User: The target is a DUF538 family protein from Pentapetalae: MQKPLPELLKDYDLAVGIFPRDATNYEFNEETGKLTVYIPSICEVGYKDSSVLRFSTTVTGYLEKGKLADIDGMKTKVMIWVKVSCISADGGKLHFTAGMKKNQE

The starting antibody Fv, numbered sequentially along each chain, is: VH: QVQLVQSGAEVRKPGASTKVSCKASGYTFTSYPMHWVRQAPGQGLEWMGIINPDDGDTTYAQKLQGRVTMTRDTSTSTVYMELSSLRSEDTAVYYCARVLSISIRYLSALGYWGQGTLVTVSS VL: QSVLTQPSSVSGTPGQRVTISCSGSSSNIGSTGVNWYQQLPGTAPKLLIYGNDNRASGVPDRFSGSKSGTSASLAISGLQSEDEADYYCAAYDARTRELVFGGGTKLTVL

Here is the predicted structure of the unmutated complex.
């Protein structure tokens, strides 16, 4: 029996609410860290600051402690639509990175 | 090192259009949104809009909606700002400015600025 | 009629600490990060402070920023003659979905 996606994310020190409530179907490869999340239809989630997250029907990334990297299928709008490339946790808050990764490591 | 080099000064008549270019170098052009900000002589800074050079998506200041168009050419790493139906109050220095970082929290922080382009609108 | 309100001018003598205020609203300073820019005469603006209190690369630590409620402040300690410039606050306004600036403050070093 596959554990619920929020519990998987919690095991990796990420917030349980990254994905829409109806994102229950996923594939996760523990050896590579690849996560594929299936969402029934394209959806947008709005927030108090007028920002919006938009999810494709397939969202992929690489899950590691405190981080979901190389994301495909997620965009956000604050002032303008940008691709979300990485989500990381810091002090119980999520940080979203747009576009290409910065040079690090 | 990030560089933003803008096209030269222009003189235009009322009712004409102007198109200012901003050539970027020293970074991955399509990864960083670009703002345009103008400054009338002796006045403060006024935001005009933002373009995402990855897909060409734009958001314009409401005051300028319908008169401003921002475009880009990814093959030359160049952003353009075109302002139409020019009036004397459009006389200003026009700046392109790149976001400081790709962090979504700081898309409004303008870390790198072009040298500015003076556009003078006179009869 | 700038969206963010700054004093039109402030002055100080070398070595003093001066502050420049920036007053906004719940839709901008109250909910988003404040940025500060320095503009020397005849030059493009330069980012000093972003996200309320983070110094941009190369900015001396005598420049500091703070925010309380819907107001922000830029402090300059150990004032120097080269600090004579115009200073602008800026923030994203979530209601209008635009970047907004203060009217600017001319700092004079006496």
């Amino acid at each position: 029996m596959q554990k619920p996606l929020p519990e998987l994310l919690k095991d990796y020190d990420l917030a349980v609410g990254i994905f829409p409530r109806d994102a229950t179907n996923y594939e996760f490869n523990e050896e590579t860290g690849k996560l594929t999340v299936y969402i029934p239809s394209i959806c947008e989630v709005g927030y108090k600051d007028s920002s919006v997250l938009r999810f494709s029907t397939t969202v992929t990334g690489y899950l590691e402690k405190g981080k979901l990297a190389d994301i495909d299928g997620m965009k956000t709008k604050v002032m303008i639509w940008v691709k979300v490339s990485c989500i990381s946790a810091d002090g119980g808050k999520l940080h979203f990175t747009a576009g290409m990764k910065k040079n690090q490591e | 090192q990030v560089q933003l080099v803008q096209s030269g000064a222009e003189v235009r008549k009322p009712g004409a259009s102007t198109k200012v270019s901003c050539k970027a170098s020293g970074y991955t052009f399509t990864s960083y949104p670009m703002h345009w900000v103008r400054q009338a002589p002796g006045q403060g800074l006024e935001w005009m809009g933002i373009i995402n050079p990855d897909d060409g998506d734009t958001t314009y200041a409401q005051k300028l909606q319908g008169r401003v168009t921002m475009t880009r050419d990814t093959s030359t790493s160049t952003v353009y700002m075109e302002l139409s139906s020019l009036r004397s109050e459009d006389t200003a220095v026009y700046y392109c400015a790149r976001v400081l970082s790709i962090s979504i929290r700081y898309l409004s922080a303008l870390g790198y600025w072009g040298q500015g382009t003076l556009v003078t609108v006179s009869s | 009629q700038s969206v963010l309100t700054q004093p039109s001018s402030v002055s100080g003598t070398p070595g003093q600490r001066v502050t420049i205020s920036c007053s906004g609203s719940s839709s901008n300073i109250g909910s988003t990060g404040v940025n500060w820019y320095q503009q020397l005469p005849g030059t493009a603006p330069k980012l000093l402070i972003y996200g309320n209190d983070n110094r941009a690369s190369g900015v001396p630590d005598r420049f500091s920023g703070s925010k309380s409620g819907t107001s922000a402040s830029l402090a300059i300690s150990g004032l120097q003659s080269e600090d004579e410039a115009d200073y602008y606050c800026a923030a994203y306004d979530a209601r209008t979905r635009e970047l907004v600036f203060g009217g600017g403050t001319k700092l004079t070093v006496l």

Advisor: Every structure here is computed rather than measured, and so is every gain, loss or lack of change in binding.

User: What happens with VH Ile102→Leu and VH Ser103→Leu, both in CDR-H3?

Advisor: The pair is predicted to strengthen binding and becomes the best design so far. VH Leu102 keeps the backbone hydrogen bond and packing with target Ala98, though it loses target Thr97 and Lys101. VH Leu103 grazes target His95, Phe96 and Thr97, where serine reached only Phe96. Extra nonpolar surface along this strand may help, but neither swap can be credited alone.

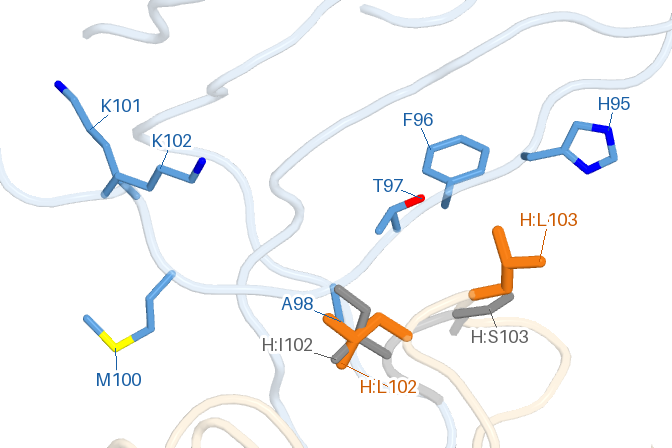
VH Ile102→Leu and Ser103→Leu near target His95 to Ala98, with old side chains gray, new ones orange and target residues blue. Each close-up shows one of several predicted models, with close polar atoms joined by dashes; some don't hold up in repeat predictions, and the text doesn't count them.

User: And VH Leu107→Ser, further along that loop?

Advisor: Predicted binding is about the same, so leucine stays. Serine gives up packing against target Val82 and only brushes target Val78 and Met79. VL Leu99 gains contact with target Met79, which may compensate.

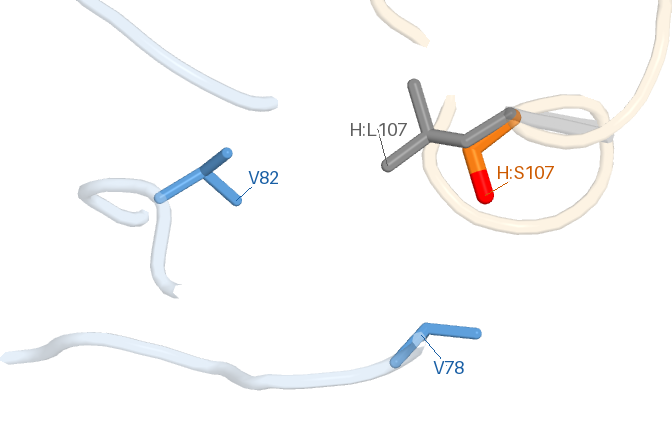
VH Leu107→Ser with target Val78 and Val82.

User: What about VH Asp54→Trp in CDR-H2 with VH Leu102→Ser?

Advisor: This step is expected to hurt and is dropped. The tryptophan lies against target Lys101 instead of Met100. The serine keeps the backbone bond to target Ala98 but loses the packing there. Either the lost nonpolar contact or a bulky ring replacing an acid could be responsible.

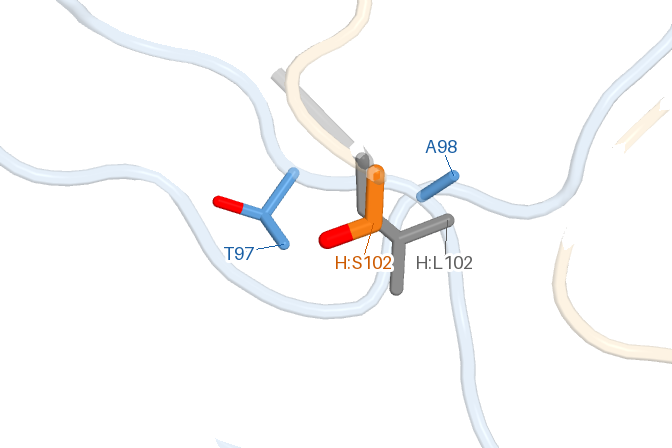
VH Leu102→Ser with target Thr97 and Ala98.

User: How do VH Asp57→Val in CDR-H2 and VH Leu103→Arg fare?

Advisor: They are predicted to weaken binding, so neither is kept. Valine touches target Ile80 as aspartate did, and arginine adds packing and a hydrogen bond with target His95. VL Ala94 loses contact with target Asp49, but the contacts do not clearly explain the decline.

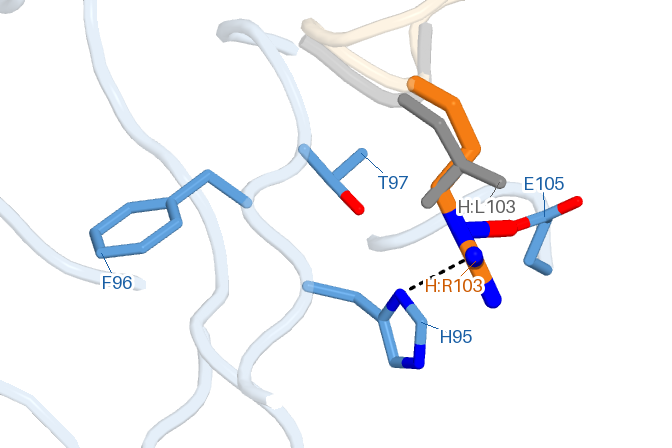
VH Leu103→Arg with target His95, Phe96, Thr97 and Glu105.

User: And VH Asp54→Glu alone?

Advisor: No real change is expected, and aspartate remains. The longer acid trades contact with target Met100 for a salt bridge to target Lys83, apparently an even exchange.

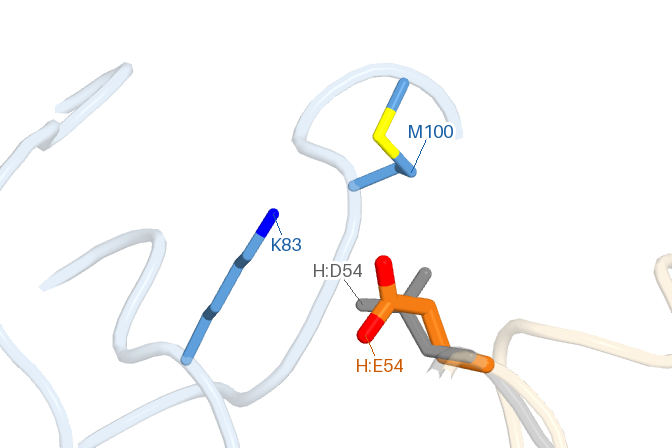
VH Asp54→Glu with target Lys83 and Met100.

User: What does VL Tyr92→Phe do in CDR-L3?

Advisor: It leaves predicted binding about level and is not adopted. The ring still rests on target Val78 and Met79. Removing the hydroxyl costs a hydrogen bond to the target's Val78 backbone, but VL Arg97 picks one up there, perhaps covering the loss.

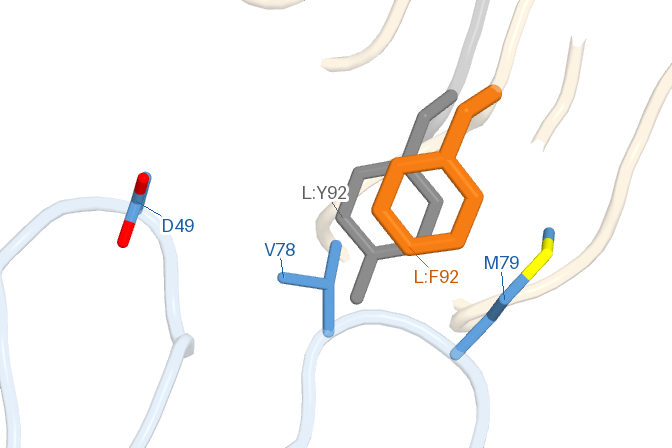
VL Tyr92→Phe with target Asp49, Val78 and Met79.

User: What about VH Asp54→Leu with VH Ile104→Ser in CDR-H3?

Advisor: These are expected to hurt badly and are discarded. VH Ile104 nestles among target Thr76, Val82, Phe96, Thr97 and Ala98, whereas serine retains only the backbone bond to Phe96. Emptying that largely nonpolar site is a likely cause, though VH Leu54 also removes a charge and only skims target Met100.

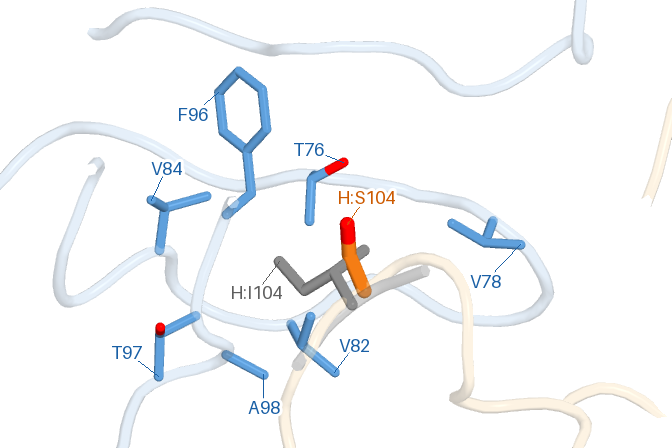
VH Ile104→Ser amid target Thr76, Val82 and Phe96 to Ala98.

User: And VH Ile104→Leu with its neighbor VH Arg105→Ala?

Advisor: Binding is predicted to weaken sharply, so both are dropped. Leucine keeps target Thr76 and Phe96 but loses Val82, Thr97 and Ala98, while alanine gives up the hydrogen bond to target His95. Leucine branches further from the backbone than isoleucine and may fit less well, though the alanine could share the blame.

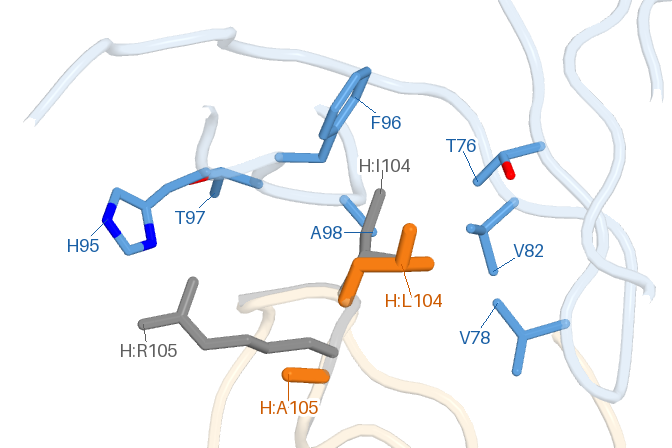
VH Ile104→Leu and Arg105→Ala with target Thr76, Val82 and His95 to Ala98.

User: How does VL Tyr92→Arg fare?

Advisor: This swap is expected to help and joins the best design so far. Arginine still lies against target Val78 and Met79, and replaces tyrosine's hydrogen bond to Val78 with a salt bridge and a bond to the backbone of target Asp49. VL Arg97 also settles against target Lys77, Val78 and Met79. A long stem with a charged tip seems to suit a nonpolar patch bordered by polar groups.

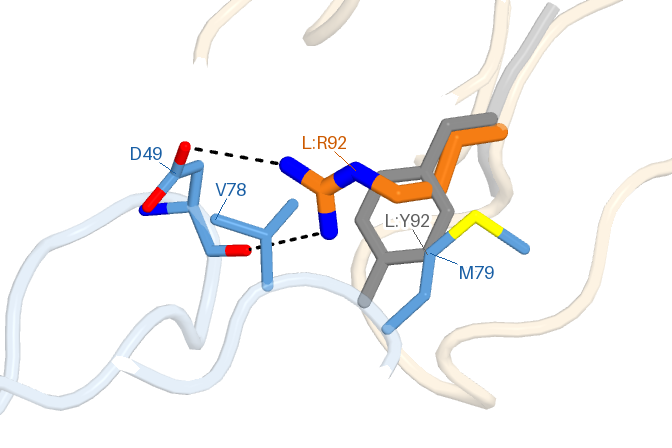
VL Tyr92→Arg with target Asp49, Val78 and Met79.

User: What about VH Arg105→Gln and VH Ser108→Phe in CDR-H3?

Advisor: The predicted effect is neutral, and neither is retained. Glutamine removes a positive charge near target Lys93 and only brushes target His95, while phenylalanine makes fuller contact with target Met79 than serine did. VL Arg92 exchanges its salt bridge and Met79 contact for hydrogen bonds to target Ser50 and Val78, so gains and losses may cancel.

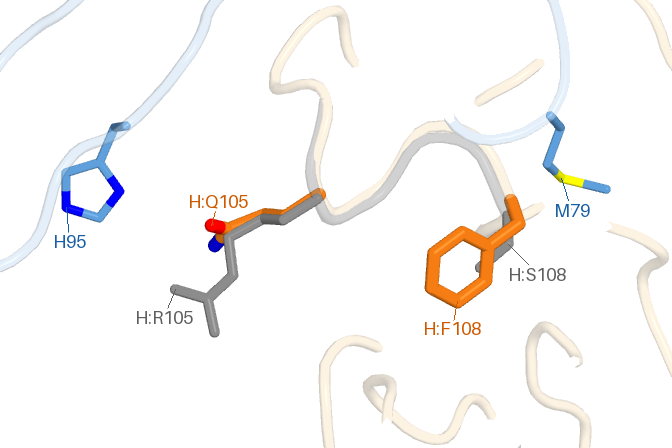
VH Arg105→Gln and Ser108→Phe with target Met79 and His95.

User: And VH Asp57→Glu with VL Arg95→Ser in CDR-L3?

Advisor: Little difference is expected, so both are set aside. Glutamate keeps target Ile80 but loses the packing and hydrogen bond with target Trp81. Serine gives up a faint contact with target Ser50. Neither lost interaction appears essential.

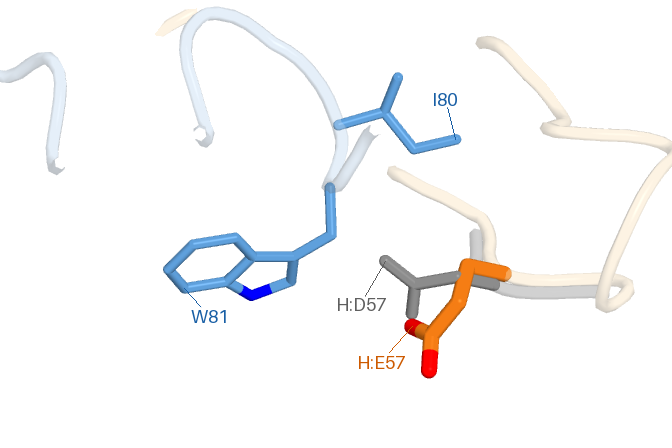
VH Asp57→Glu with target Ile80 and Trp81.

User: What does VL Leu99→Val do in CDR-L3?

Advisor: Predicted binding holds steady, and leucine stays. Valine sits more firmly against target Met79, but VL Arg97 loses its packing with target Val78 and Met79, possibly offsetting that.

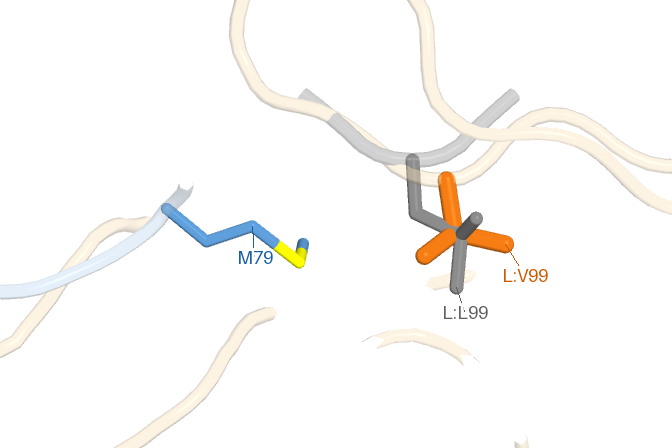
VL Leu99→Val with target Met79.

User: How about VH Leu102→Phe with VL Arg92→Ala?

Advisor: Together they are predicted to weaken binding and are not kept. Phenylalanine adds target Thr97 and Lys101 to the Ala98 contact. Alanine keeps only target Met79, losing Val78 and the bonds to Asp49. Since arginine was expected to help on its own, its removal is the likelier cause.

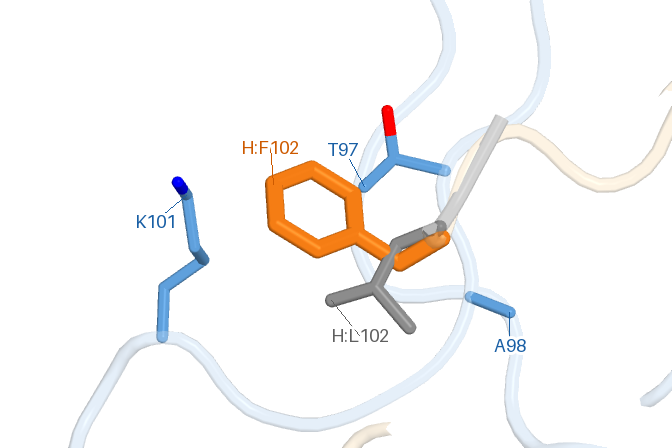
VH Leu102→Phe with target Thr97, Ala98 and Lys101.

User: And VH Leu103→Phe with VL Arg97→Tyr in CDR-L3?

Advisor: This combination is expected to hurt, so it is dropped. Phenylalanine skims target Phe96 and Thr97 but no longer His95. Tyrosine preserves packing with target Lys77, Val78 and Met79 and removes a like-charge pairing with Lys77, but loses the hydrogen bond to the target's Ser50 backbone. That loss may matter, though the swaps cannot be separated.

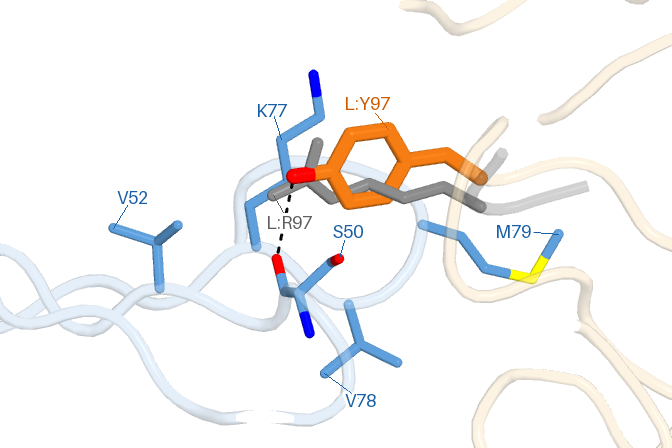
VL Arg97→Tyr with target Ser50, Val52 and Lys77 to Met79.

User: What about VH Ile50→Phe in CDR-H2 with VH Leu102→Met?

Advisor: A large weakening of binding is predicted, and both are discarded. Methionine preserves leucine's contacts with target Ala98. Phenylalanine reaches target Met79 as well as Ile80, but VH Asn52, Asp54 and Asp57 lose interactions with target Ile80, Lys83 and Trp81, respectively. This suggests that the ring crowds CDR-H2 out of position.

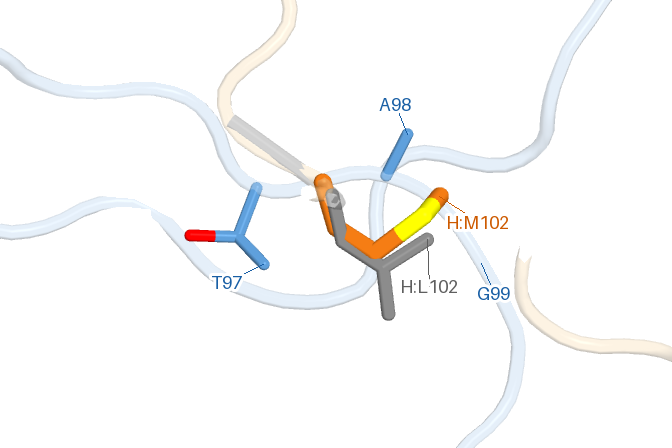
VH Leu102→Met with target Thr97, Ala98 and Gly99.

User: And VH Ile104→Val with VL Thr32→Asn in CDR-L1?

Advisor: The pair is expected to help and becomes the best design so far. Valine keeps all of isoleucine's contacts except target Val82. Both branch next to the backbone, a shape that favors strands and may suit the pairing with target Phe96. Neither residue at VL position 32 touches the target steadily, and VL Arg92 trades its salt bridge for hydrogen bonds to target Ser50 and Val78. The source of the gain is unclear.

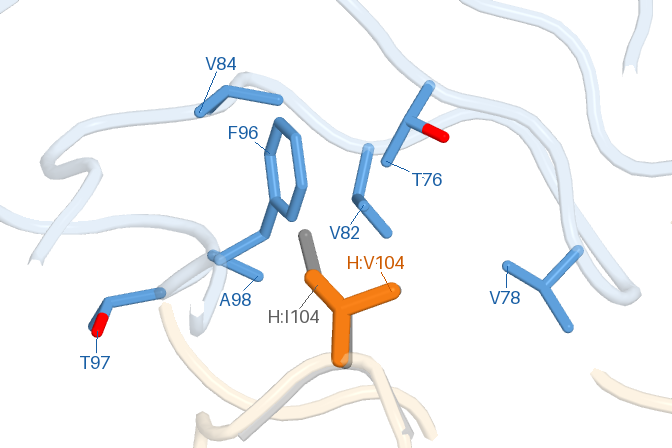
VH Ile104→Val amid target Thr76, Val82 and Phe96 to Ala98.

User: What about VH Arg105→Lys with VL Asp53→Ser in CDR-L2?

Advisor: Binding is expected to stay much the same, so neither is adopted. Lysine keeps the charge and the hydrogen bond to target His95, losing only the packing there. VL position 53 has no lasting target contact either way.

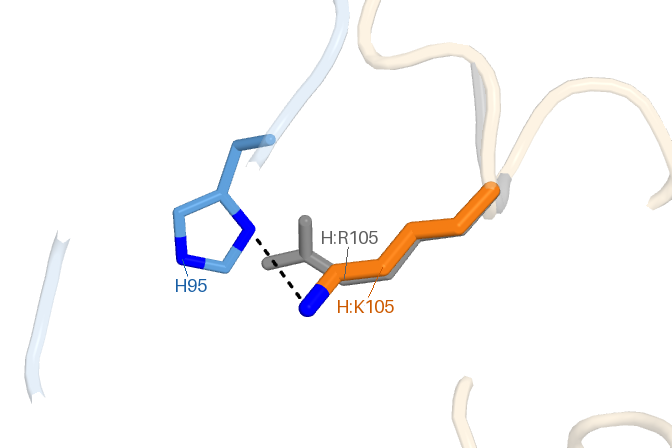
VH Arg105→Lys with target His95.

User: Which design is best overall, and what does this target want?

Advisor: The best carries VH Leu102, Leu103 and Val104 with VL Asn32 and Arg92. It has a confidently modelled interface and is predicted to bind far more strongly than the start: VH: QVQLVQSGAEVRKPGASTKVSCKASGYTFTSYPMHWVRQAPGQGLEWMGIINPDDGDTTYAQKLQGRVTMTRDTSTSTVYMELSSLRSEDTAVYYCARVLSLLVRYLSALGYWGQGTLVTVSS VL: QSVLTQPSSVSGTPGQRVTISCSGSSSNIGSNGVNWYQQLPGTAPKLLIYGNDNRASGVPDRFSGSKSGTSASLAISGLQSEDEADYYCAARDARTRELVFGGGTKLTVL

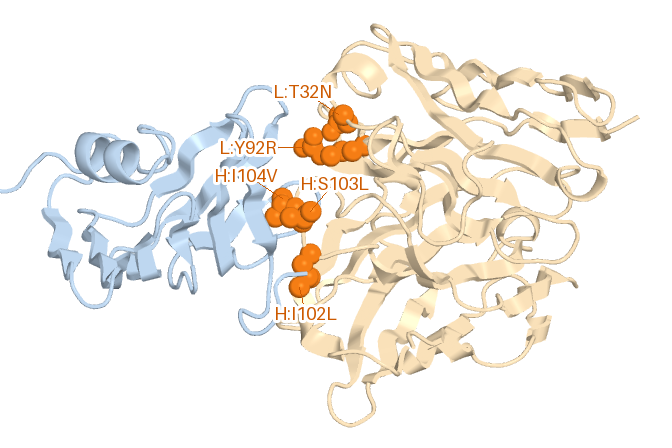
The final complex, with the target pale blue, the binder pale orange and side chains that differ from the start as orange spheres.

The predictions favor a CDR-H3 that pairs backbone to backbone with target Phe96 and Ala98, carrying leucines at VH 102 and 103 and valine or isoleucine at VH 104. VH 105 tolerates arginine, lysine or glutamine beside target His95.

At the target's loop around Met79 and Ile80, they favor keeping VH His35, Trp47 and Ile50 for packing, VH Asn52, Asp57 and Thr59 for hydrogen bonds to the backbone, and an acid at VH 54 near target Lys83. The clearest single gain is VL Arg92, which covers target Val78 and Met79 while reaching Asp49 and Ser50, although its salt bridge appears dispensable.

They argue against serine or leucine at VH 104, a bulky ring at VH 50, and alanine at VL 92, with the caution that each came with a second swap. Extra contacts alone are no guarantee of stronger predicted binding, especially when neighboring residues lose theirs.